# Shaping a nanobody interface with a pyridoxamine 5'-phosphate oxidase family protein

The target, a Bacteroidota protein of the pyridoxamine 5'-phosphate oxidase family or one domain of it, had this sequence: MLGELSISEIETVLTNNVVGRLGAHADGKIYIVPVTYVYETGVVYGHTTEGLKIELLRKNPHCCFEVDEIKAIANWQSVIAWGWFEEVKGTEADKVLEKISARLLPLLPSETSYAARMGPTSAGRTSTQLGNSIVYRIVLTEKTGRYER

The binder, a nanobody (VHH), began as: QVQLVETGGGLVQTGGSLRLSCKASGRTISYYTMGWFRQAPGKERDFVAKISKDGGTTTYADSVKGRFTISRDNASNMVYLLMNNLKPEDTAVYYCAATPLSSSRVVLAEPYFYWGQGTQVTVSS

Predicted starting complex, target first:
Amino acid sequence: MLGELSISEIETVLTNNVVGRLGAHADGKIYIVPVTYVYETGVVYGHTTEGLKIELLRKNPHCCFEVDEIKAIANWQSVIAWGWFEEVKGTEADKVLEKISARLLPLLPSETSYAARMGPTSAGRTSTQLGNSIVYRIVLTEKTGRYER
Amino acid sequence: QVQLVETGGGLVQTGGSLRLSCKASGRTISYYTMGWFRQAPGKERDFVAKISKDGGTTTYADSVKGRFTISRDNASNMVYLLMNNLKPEDTAVYYCAATPLSSSRVVLAEPYFYWGQGTQVTVSS
Repeated sequence: MLGELSISEIETVLTNNVVGRLGAHADGKIYIVPVTYVYETGVVYGHTTEGLKIELLRKNPHCCFEVDEIKAIANWQSVIAWGWFEEVKGTEADKVLEKISARLLPLLPSETSYAARMGPTSAGRTSTQLGNSIVYRIVLTEKTGRYER
Repeated sequence: QVQLVETGGGLVQTGGSLRLSCKASGRTISYYTMGWFRQAPGKERDFVAKISKDGGTTTYADSVKGRFTISRDNASNMVYLLMNNLKPEDTAVYYCAATPLSSSRVVLAEPYFYWGQGTQVTVSS
């Protein structure tokens, strides 16, 4: 059965996930990439480093955001939203980073395992080459949801 | 957005000492937990030391305990890493980093959101 998600189901999908896809468009170029995020009350928060995604969003802040939950080919739900990209700076950016970290850090491998053995890990653990963070939000203006069950 | 610049790296013989400095601009470091990380060629970035926002708590990697000392001067917006009794395995690019978080989890690189460009430390035999 194909159908449309209710408003509350759309909010649940956005709230319960931490990985989505961000679509940016400028100068005839369409760019879609996975991003980690935190959702609160019509706003998607994230952080990233310099790169093509940020270059395009600075040129055209109107963007698309998608998140889904796929259990099987005929059992899935998906949210597509549109909104406006804004860079966040200063104290507000630090608050966003705290919010993102609170949601995401429990999902990483156990920090207690590192702390119990040696505090800082002797092997070093970094998920990426880290540069300075660009903190952003996407203020959503329209949301749609679909499912198959 | 805080900007971080490291200085004080260089070439030193085994058993020698160096002091690294990290100058911050754009924002006061009093809002941040500050850390030092290092990355040897072909290896991932490793935690070295961190210091709490008020300077009251310090944490060190086991490999540097007793040899390295992290300190901060919030009034001058500076962070330091004093490195004594240097060994060839301490050879790396050293990075200053900042995070608004205060939790014990800030011994990993992921919670640090502001980074310097790094300064090279080379310890010769």

The site combined a target helix, running from acidic Asp94 past Leu97 and Ser101 to Leu105, with segments around Met118 and Asn132. Numbering is sequential along each chain, without an antibody scheme, and all substitutions were in the binder. The structures and binding effects were computed, so experiments might tell a different story.

## The CDR3 loop

In round 1, p.Ser104Asp was predicted to be harmless but no help. With or without this added negative charge in CDR3, the binder could not be placed reliably on the target, and serine stayed.

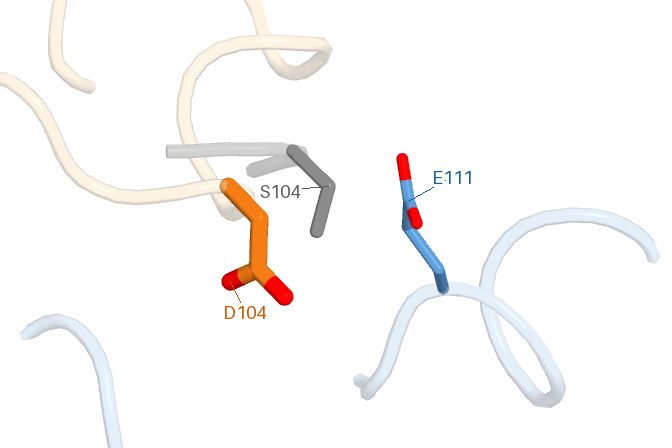
The p.Ser104Asp substitution with target Glu111, showing the old side chain in gray, the new one in orange and the target in blue. The close-ups each come from a single predicted structure, whose polar contacts are dashed; the text follows the consensus of the predictions, so the two can differ.

Round 2 paired p.Pro100Ser with p.Tyr114Ser and came out behind the starting design in the prediction. Two CDR3 rings gave way to small polar side chains, but neither design had a dependable pose to explain the loss.

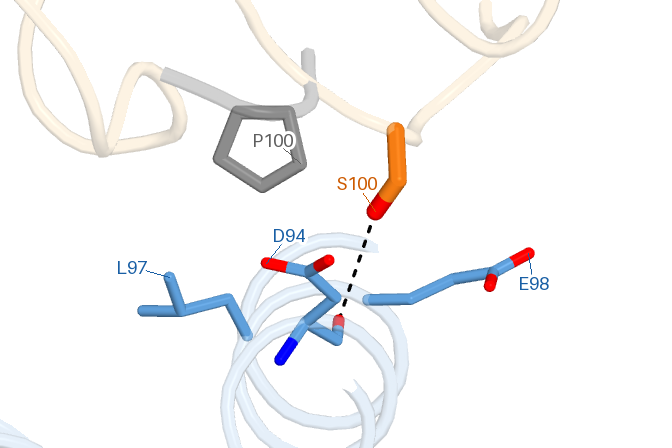
The p.Pro100Ser substitution with target Asp94, Leu97 and Glu98.

Predicted affinity rose in round 3 with p.Glu110Trp, which became the current lead. Exchanging an acid for a large aromatic group gave the binder a credible pose. The tryptophan itself made no consistent target contact, however, leaving the gain unexplained.

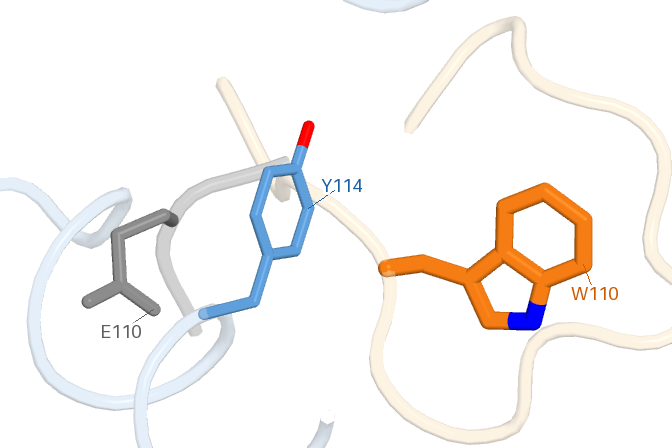
The p.Glu110Trp substitution with target Tyr114, the old binder superimposed on the new pose.

Round 4 combined p.Trp110Tyr and p.Tyr114Asn, and predicted affinity fell sharply. Binder Tyr114 had hydrogen-bonded to target Asp94 and rested against target Leu97 and Asn132, whereas the variant had no reliable placement. Losing that tyrosine was a plausible cause, although the two effects could not be separated.

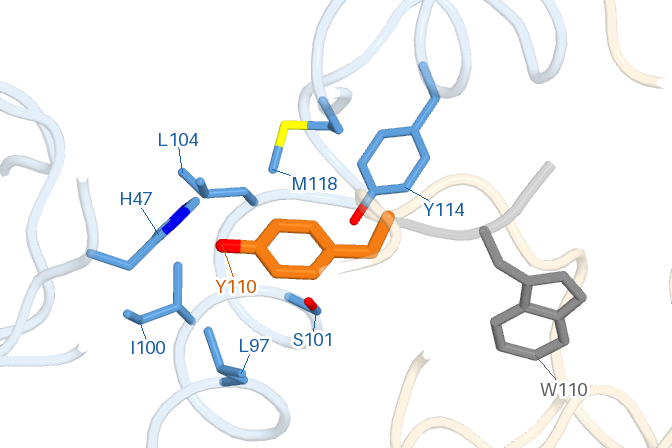
The p.Trp110Tyr substitution, overlaid on the earlier pose, with target His47, Leu97, Ile100, Ser101, Leu104, Tyr114 and Met118.

Made alone in round 5, p.Tyr114His was predicted to be very harmful. The pose again became uncertain. Histidine is aromatic but shorter and more polar than tyrosine, and probably could not both reach target Asp94 and cover target Leu97.

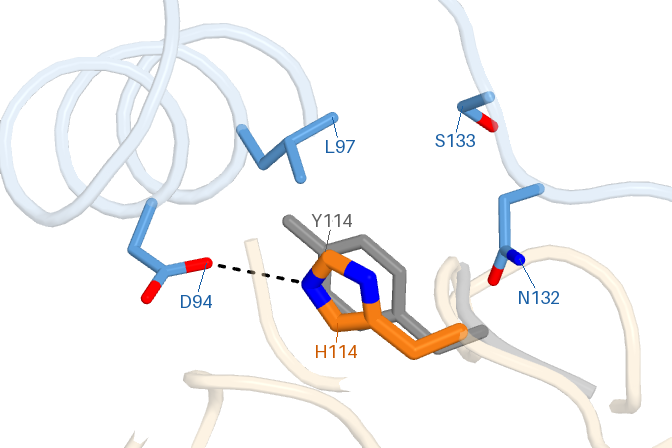
The p.Tyr114His substitution with target Asp94, Leu97, Asn132 and Ser133.

## CDR3 along the target helix

In round 6, p.Leu101Val came out ahead in the prediction and was carried forward. Leucine had touched target Glu98 and Ser101, while valine touched only Ser101. The pose shifted: binder Arg105 gained a hydrogen bond to the backbone of target Leu105, while binder Arg45, Phe113 and Trp115 each lost an interaction. The smaller side chain may have let the loop settle more favorably against the helix.

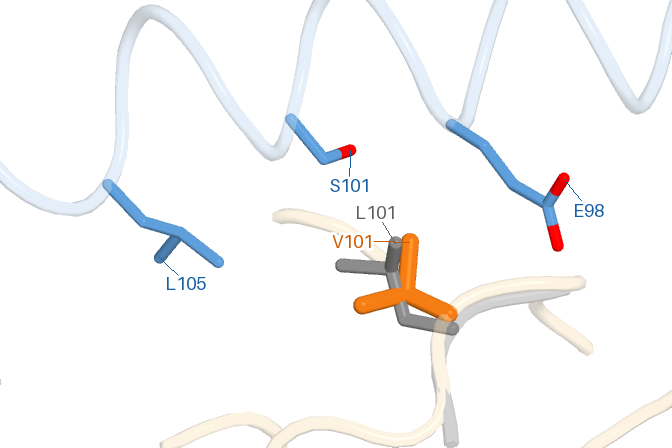
The p.Leu101Val substitution with target Glu98, Ser101 and Leu105.

Round 7 introduced p.Val107Thr, which left predicted affinity about level and was not kept. Valine had only grazed target Glu111, and the similarly shaped but polar threonine found no regular partner. Binder Leu108 also lost contact with that glutamate, suggesting that this edge contributed little.

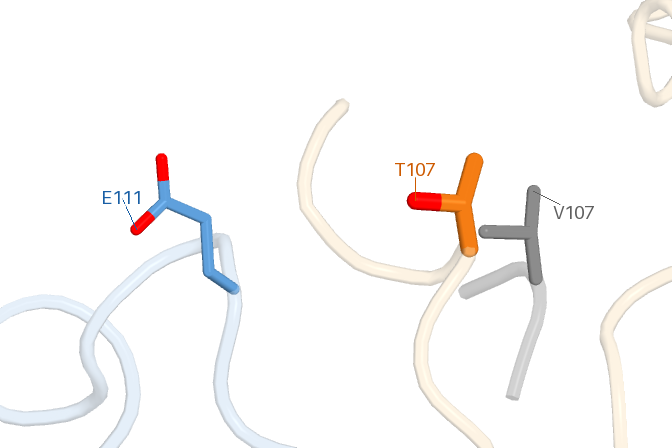
The p.Val107Thr substitution with target Glu111.

The substitution in round 8, p.Trp110Val, was predicted to be harmful. In the current lead, the tryptophan now lay against target Ser101, Leu104, Leu105 and Met118, a largely hydrophobic patch. Valine, apparently too small to cover it, merely brushed target Ala115. The binder moved, gaining some contacts elsewhere but losing others, including the hydrogen bond from its Arg105.

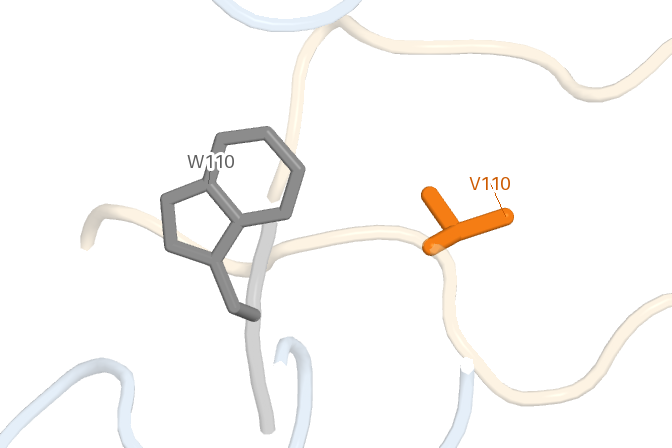
The p.Trp110Val substitution, with the old binder superimposed on the new pose and no target residue near enough to draw.

## CDR1, CDR2 and the middle of CDR3

Round 9 joined p.Thr33Glu in CDR1 to p.Trp110Glu and came out far behind in the prediction. Binder Thr33 had made no lasting contact, whereas Trp110 had covered the hydrophobic patch, a poor setting for a carboxylate. Like the starting design, this variant had glutamate at 110 and no dependable pose, which implicated that substitution without clearing the other.

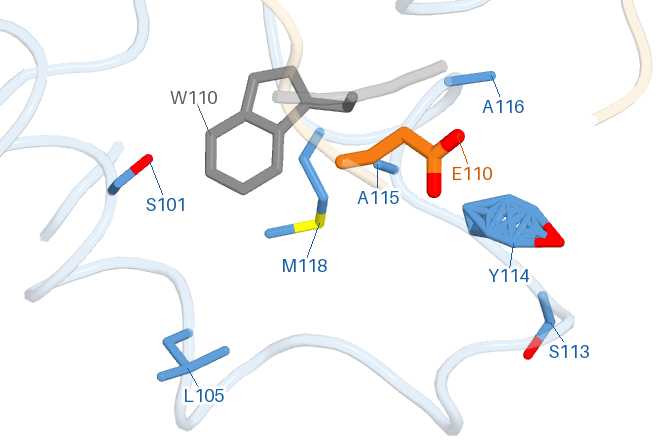
The p.Trp110Glu substitution with target Ser101, Leu105, Ser113, Tyr114, Ala115, Ala116 and Met118.

In round 10, p.Gly56Arg in CDR2 was predicted to be harmless. Neither residue engaged the target consistently. Binder residues 113 to 115 added contacts with target Asn132 and Ser133 to no evident benefit, and the current lead stood.

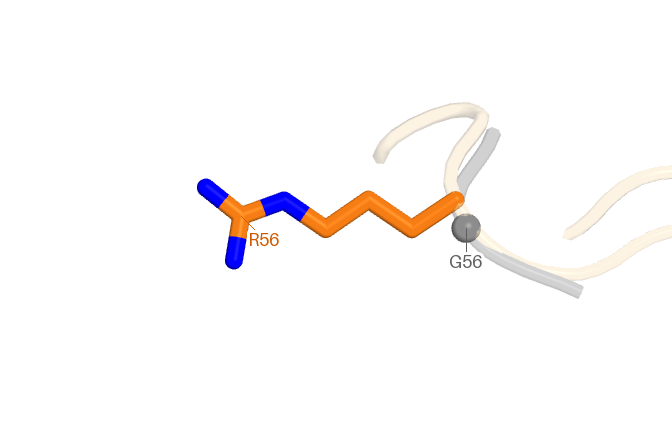
The p.Gly56Arg substitution, with no target residue near enough to draw.

Round 11 brought p.Tyr31Ser in CDR1 and p.Pro111Leu in CDR3, a pair that was predicted to be helpful and was retained. Neither residue at binder position 31 held a target contact. Binder Pro111 had scarcely reached target Ser101, while leucine packed against both Ser101 and Leu105.

Elsewhere, binder Val2 gained a backbone hydrogen bond to target Asn132, and binder Pro100 and Phe113 gained packing with target Leu97 and Ser133, respectively, although binder Trp110 left target Ser101. Fuller hydrophobic coverage of the helix was a likely explanation, but neither substitution was tested alone.

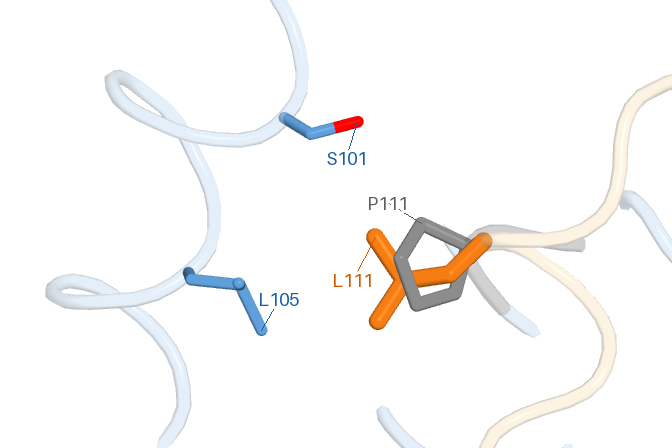
The p.Pro111Leu substitution with target Ser101 and Leu105.

## The aromatic residues near target Asp94 and Leu97

Predicted affinity held steady with p.Tyr32His in round 12. At this CDR1 position, unlike binder position 114, histidine reproduced tyrosine's packing and hydrogen bond with target Asp94. Binder Arg27 and Phe113 each lost a hydrogen bond, while binder Val101 regained contact with target Ser101. Tyrosine was kept.

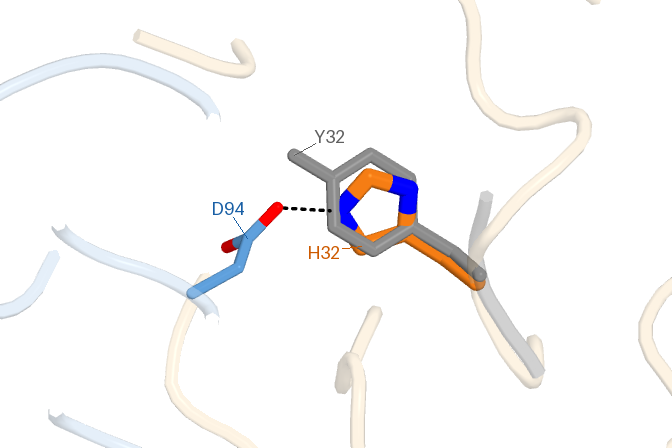
The p.Tyr32His substitution with target Asp94.

Together, p.Phe113Met and p.Tyr114Leu came out behind in the prediction in round 13. Methionine preserved the backbone hydrogen bonds with target Ser133 and the contact with Leu97, but traded packing against target His47 and Ser133 for Ala93. Leucine lost tyrosine's hydrogen bond to target Asp94 and its contact with Leu97, and only skimmed target Asn132. Given round 5, the missing tyrosine was the likelier cause, though a cost from methionine remained possible.

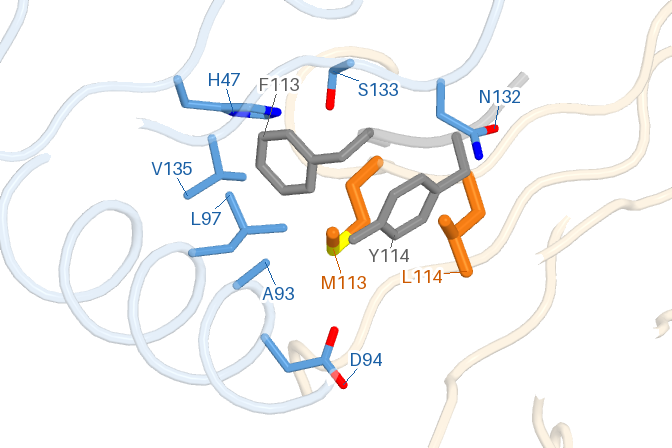
The p.Phe113Met and p.Tyr114Leu substitutions with target His47, Ala93, Asp94, Leu97, Asn132, Ser133 and Val135.

## CDR3 toward either end of the helix

Round 14 made p.Arg105Lys, which came out level in the prediction and was not adopted. Lysine kept the positive charge and still lay against target Leu105, but lacked arginine's hydrogen bond to its backbone. That bond thus seemed dispensable, as did the contact between binder Pro100 and target Leu97, which also disappeared.

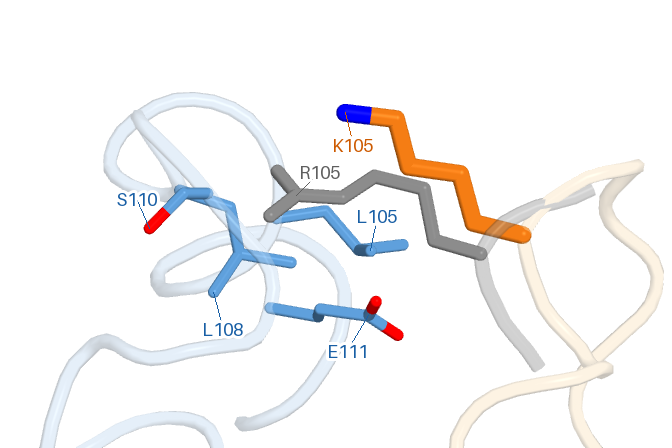
The p.Arg105Lys substitution with target Leu105, Leu108, Ser110 and Glu111.

With p.Ser104Asn in round 15, predicted affinity was essentially unchanged. Neither small polar side chain had a stable partner on the target, and serine remained.

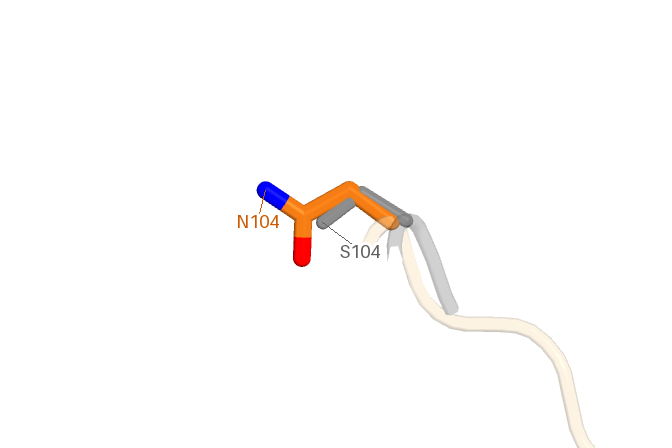
The p.Ser104Asn substitution, with no target residue near enough to draw.

In round 16, p.Pro100Lys made predicted affinity fall steeply. Proline had sat against target Asp94, Leu97 and Glu98. Lysine touched both acids without forming a salt bridge, and no longer reached the leucine. Binder Tyr114 also parted from target Leu97, and binder Val2 and Arg27 lost interactions, although Trp115 gained one. Proline's compact, rigid ring may have organized this region in a way that a complementary charge could not replace.

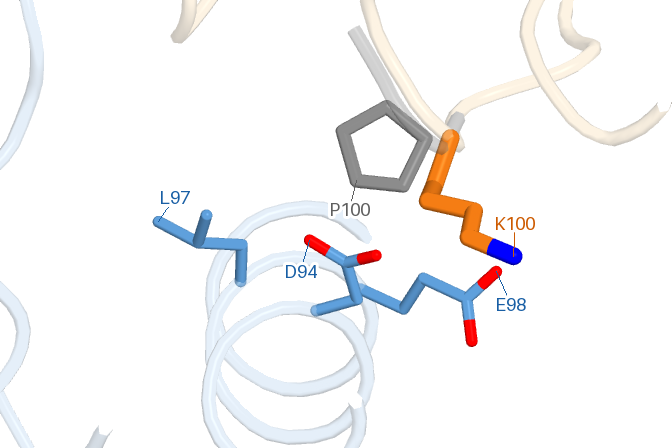
The p.Pro100Lys substitution with target Asp94, Leu97 and Glu98.

In round 17, p.Trp110Ile was predicted to be harmless, though it did not displace the current lead. Tryptophan had spanned target Leu104, Leu105, Leu108, Met118, Gly119 and Pro120 and hydrogen-bonded to the backbone of target Ala116. Isoleucine met only target Leu108, so the contacts did not explain the tolerance. Binder Leu111, absent when valine was tried, may have reduced the need for a large residue here.

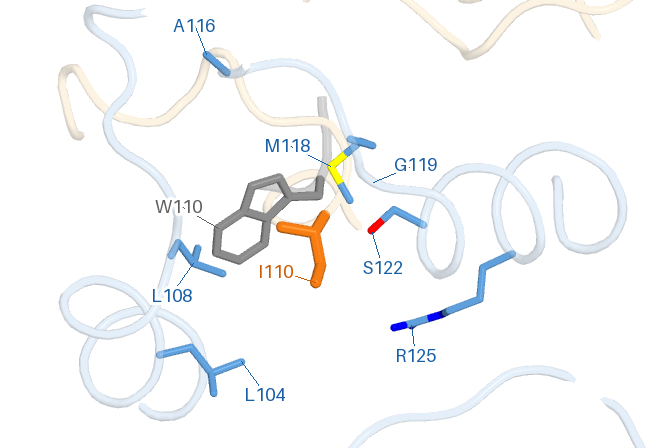
The p.Trp110Ile substitution with target Leu104, Leu108, Ala116, Met118, Gly119, Ser122 and Arg125.

## The whole interface

The best design, from round 11, came out far ahead of the start in the prediction, with moderate confidence in its modelled interface. It carried p.Tyr31Ser, p.Leu101Val, p.Glu110Trp and p.Pro111Leu: QVQLVETGGGLVQTGGSLRLSCKASGRTISSYTMGWFRQAPGKERDFVAKISKDGGTTTYADSVKGRFTISRDNASNMVYLLMNNLKPEDTAVYYCAATPVSSSRVVLAWLYFYWGQGTQVTVSS

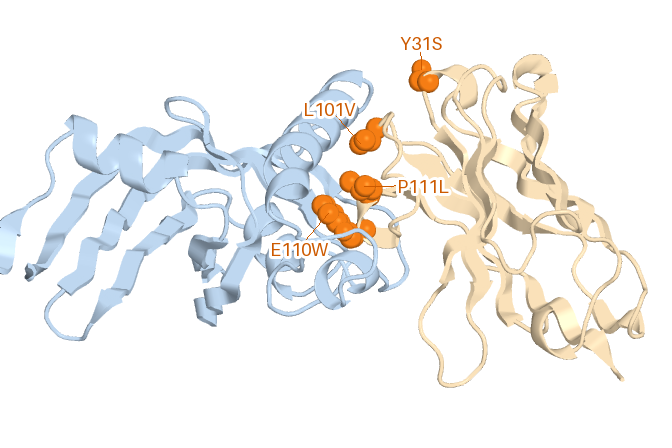
The final complex, with the target in pale blue, the binder in pale orange and side chains differing from the start as orange spheres.

The predictions favored a binder that laid CDR3 along the target helix, with Tyr114 bridging target Asp94 and Leu97 and a compact Pro100 alongside. In CDR1, Arg27 formed a salt bridge with the same aspartate, and either tyrosine or histidine at 32 supplied a hydrogen bond. The backbones of binder Val2, Phe113 and Trp115 held target Asn132 and Ser133.

Farther along the helix, the predictions favored valine over leucine at binder position 101 and a sizeable hydrophobic residue at 110, either tryptophan or, in the final background, isoleucine. Leucine at 111 was also favored, though tested only with serine at 31. Binder positions 56, 104, 105 and 107 tolerated the substitutions tried without benefiting. The changes to avoid, by these predictions, were replacing binder Tyr114, putting lysine at 100, and placing an acid or a residue as small as valine at 110.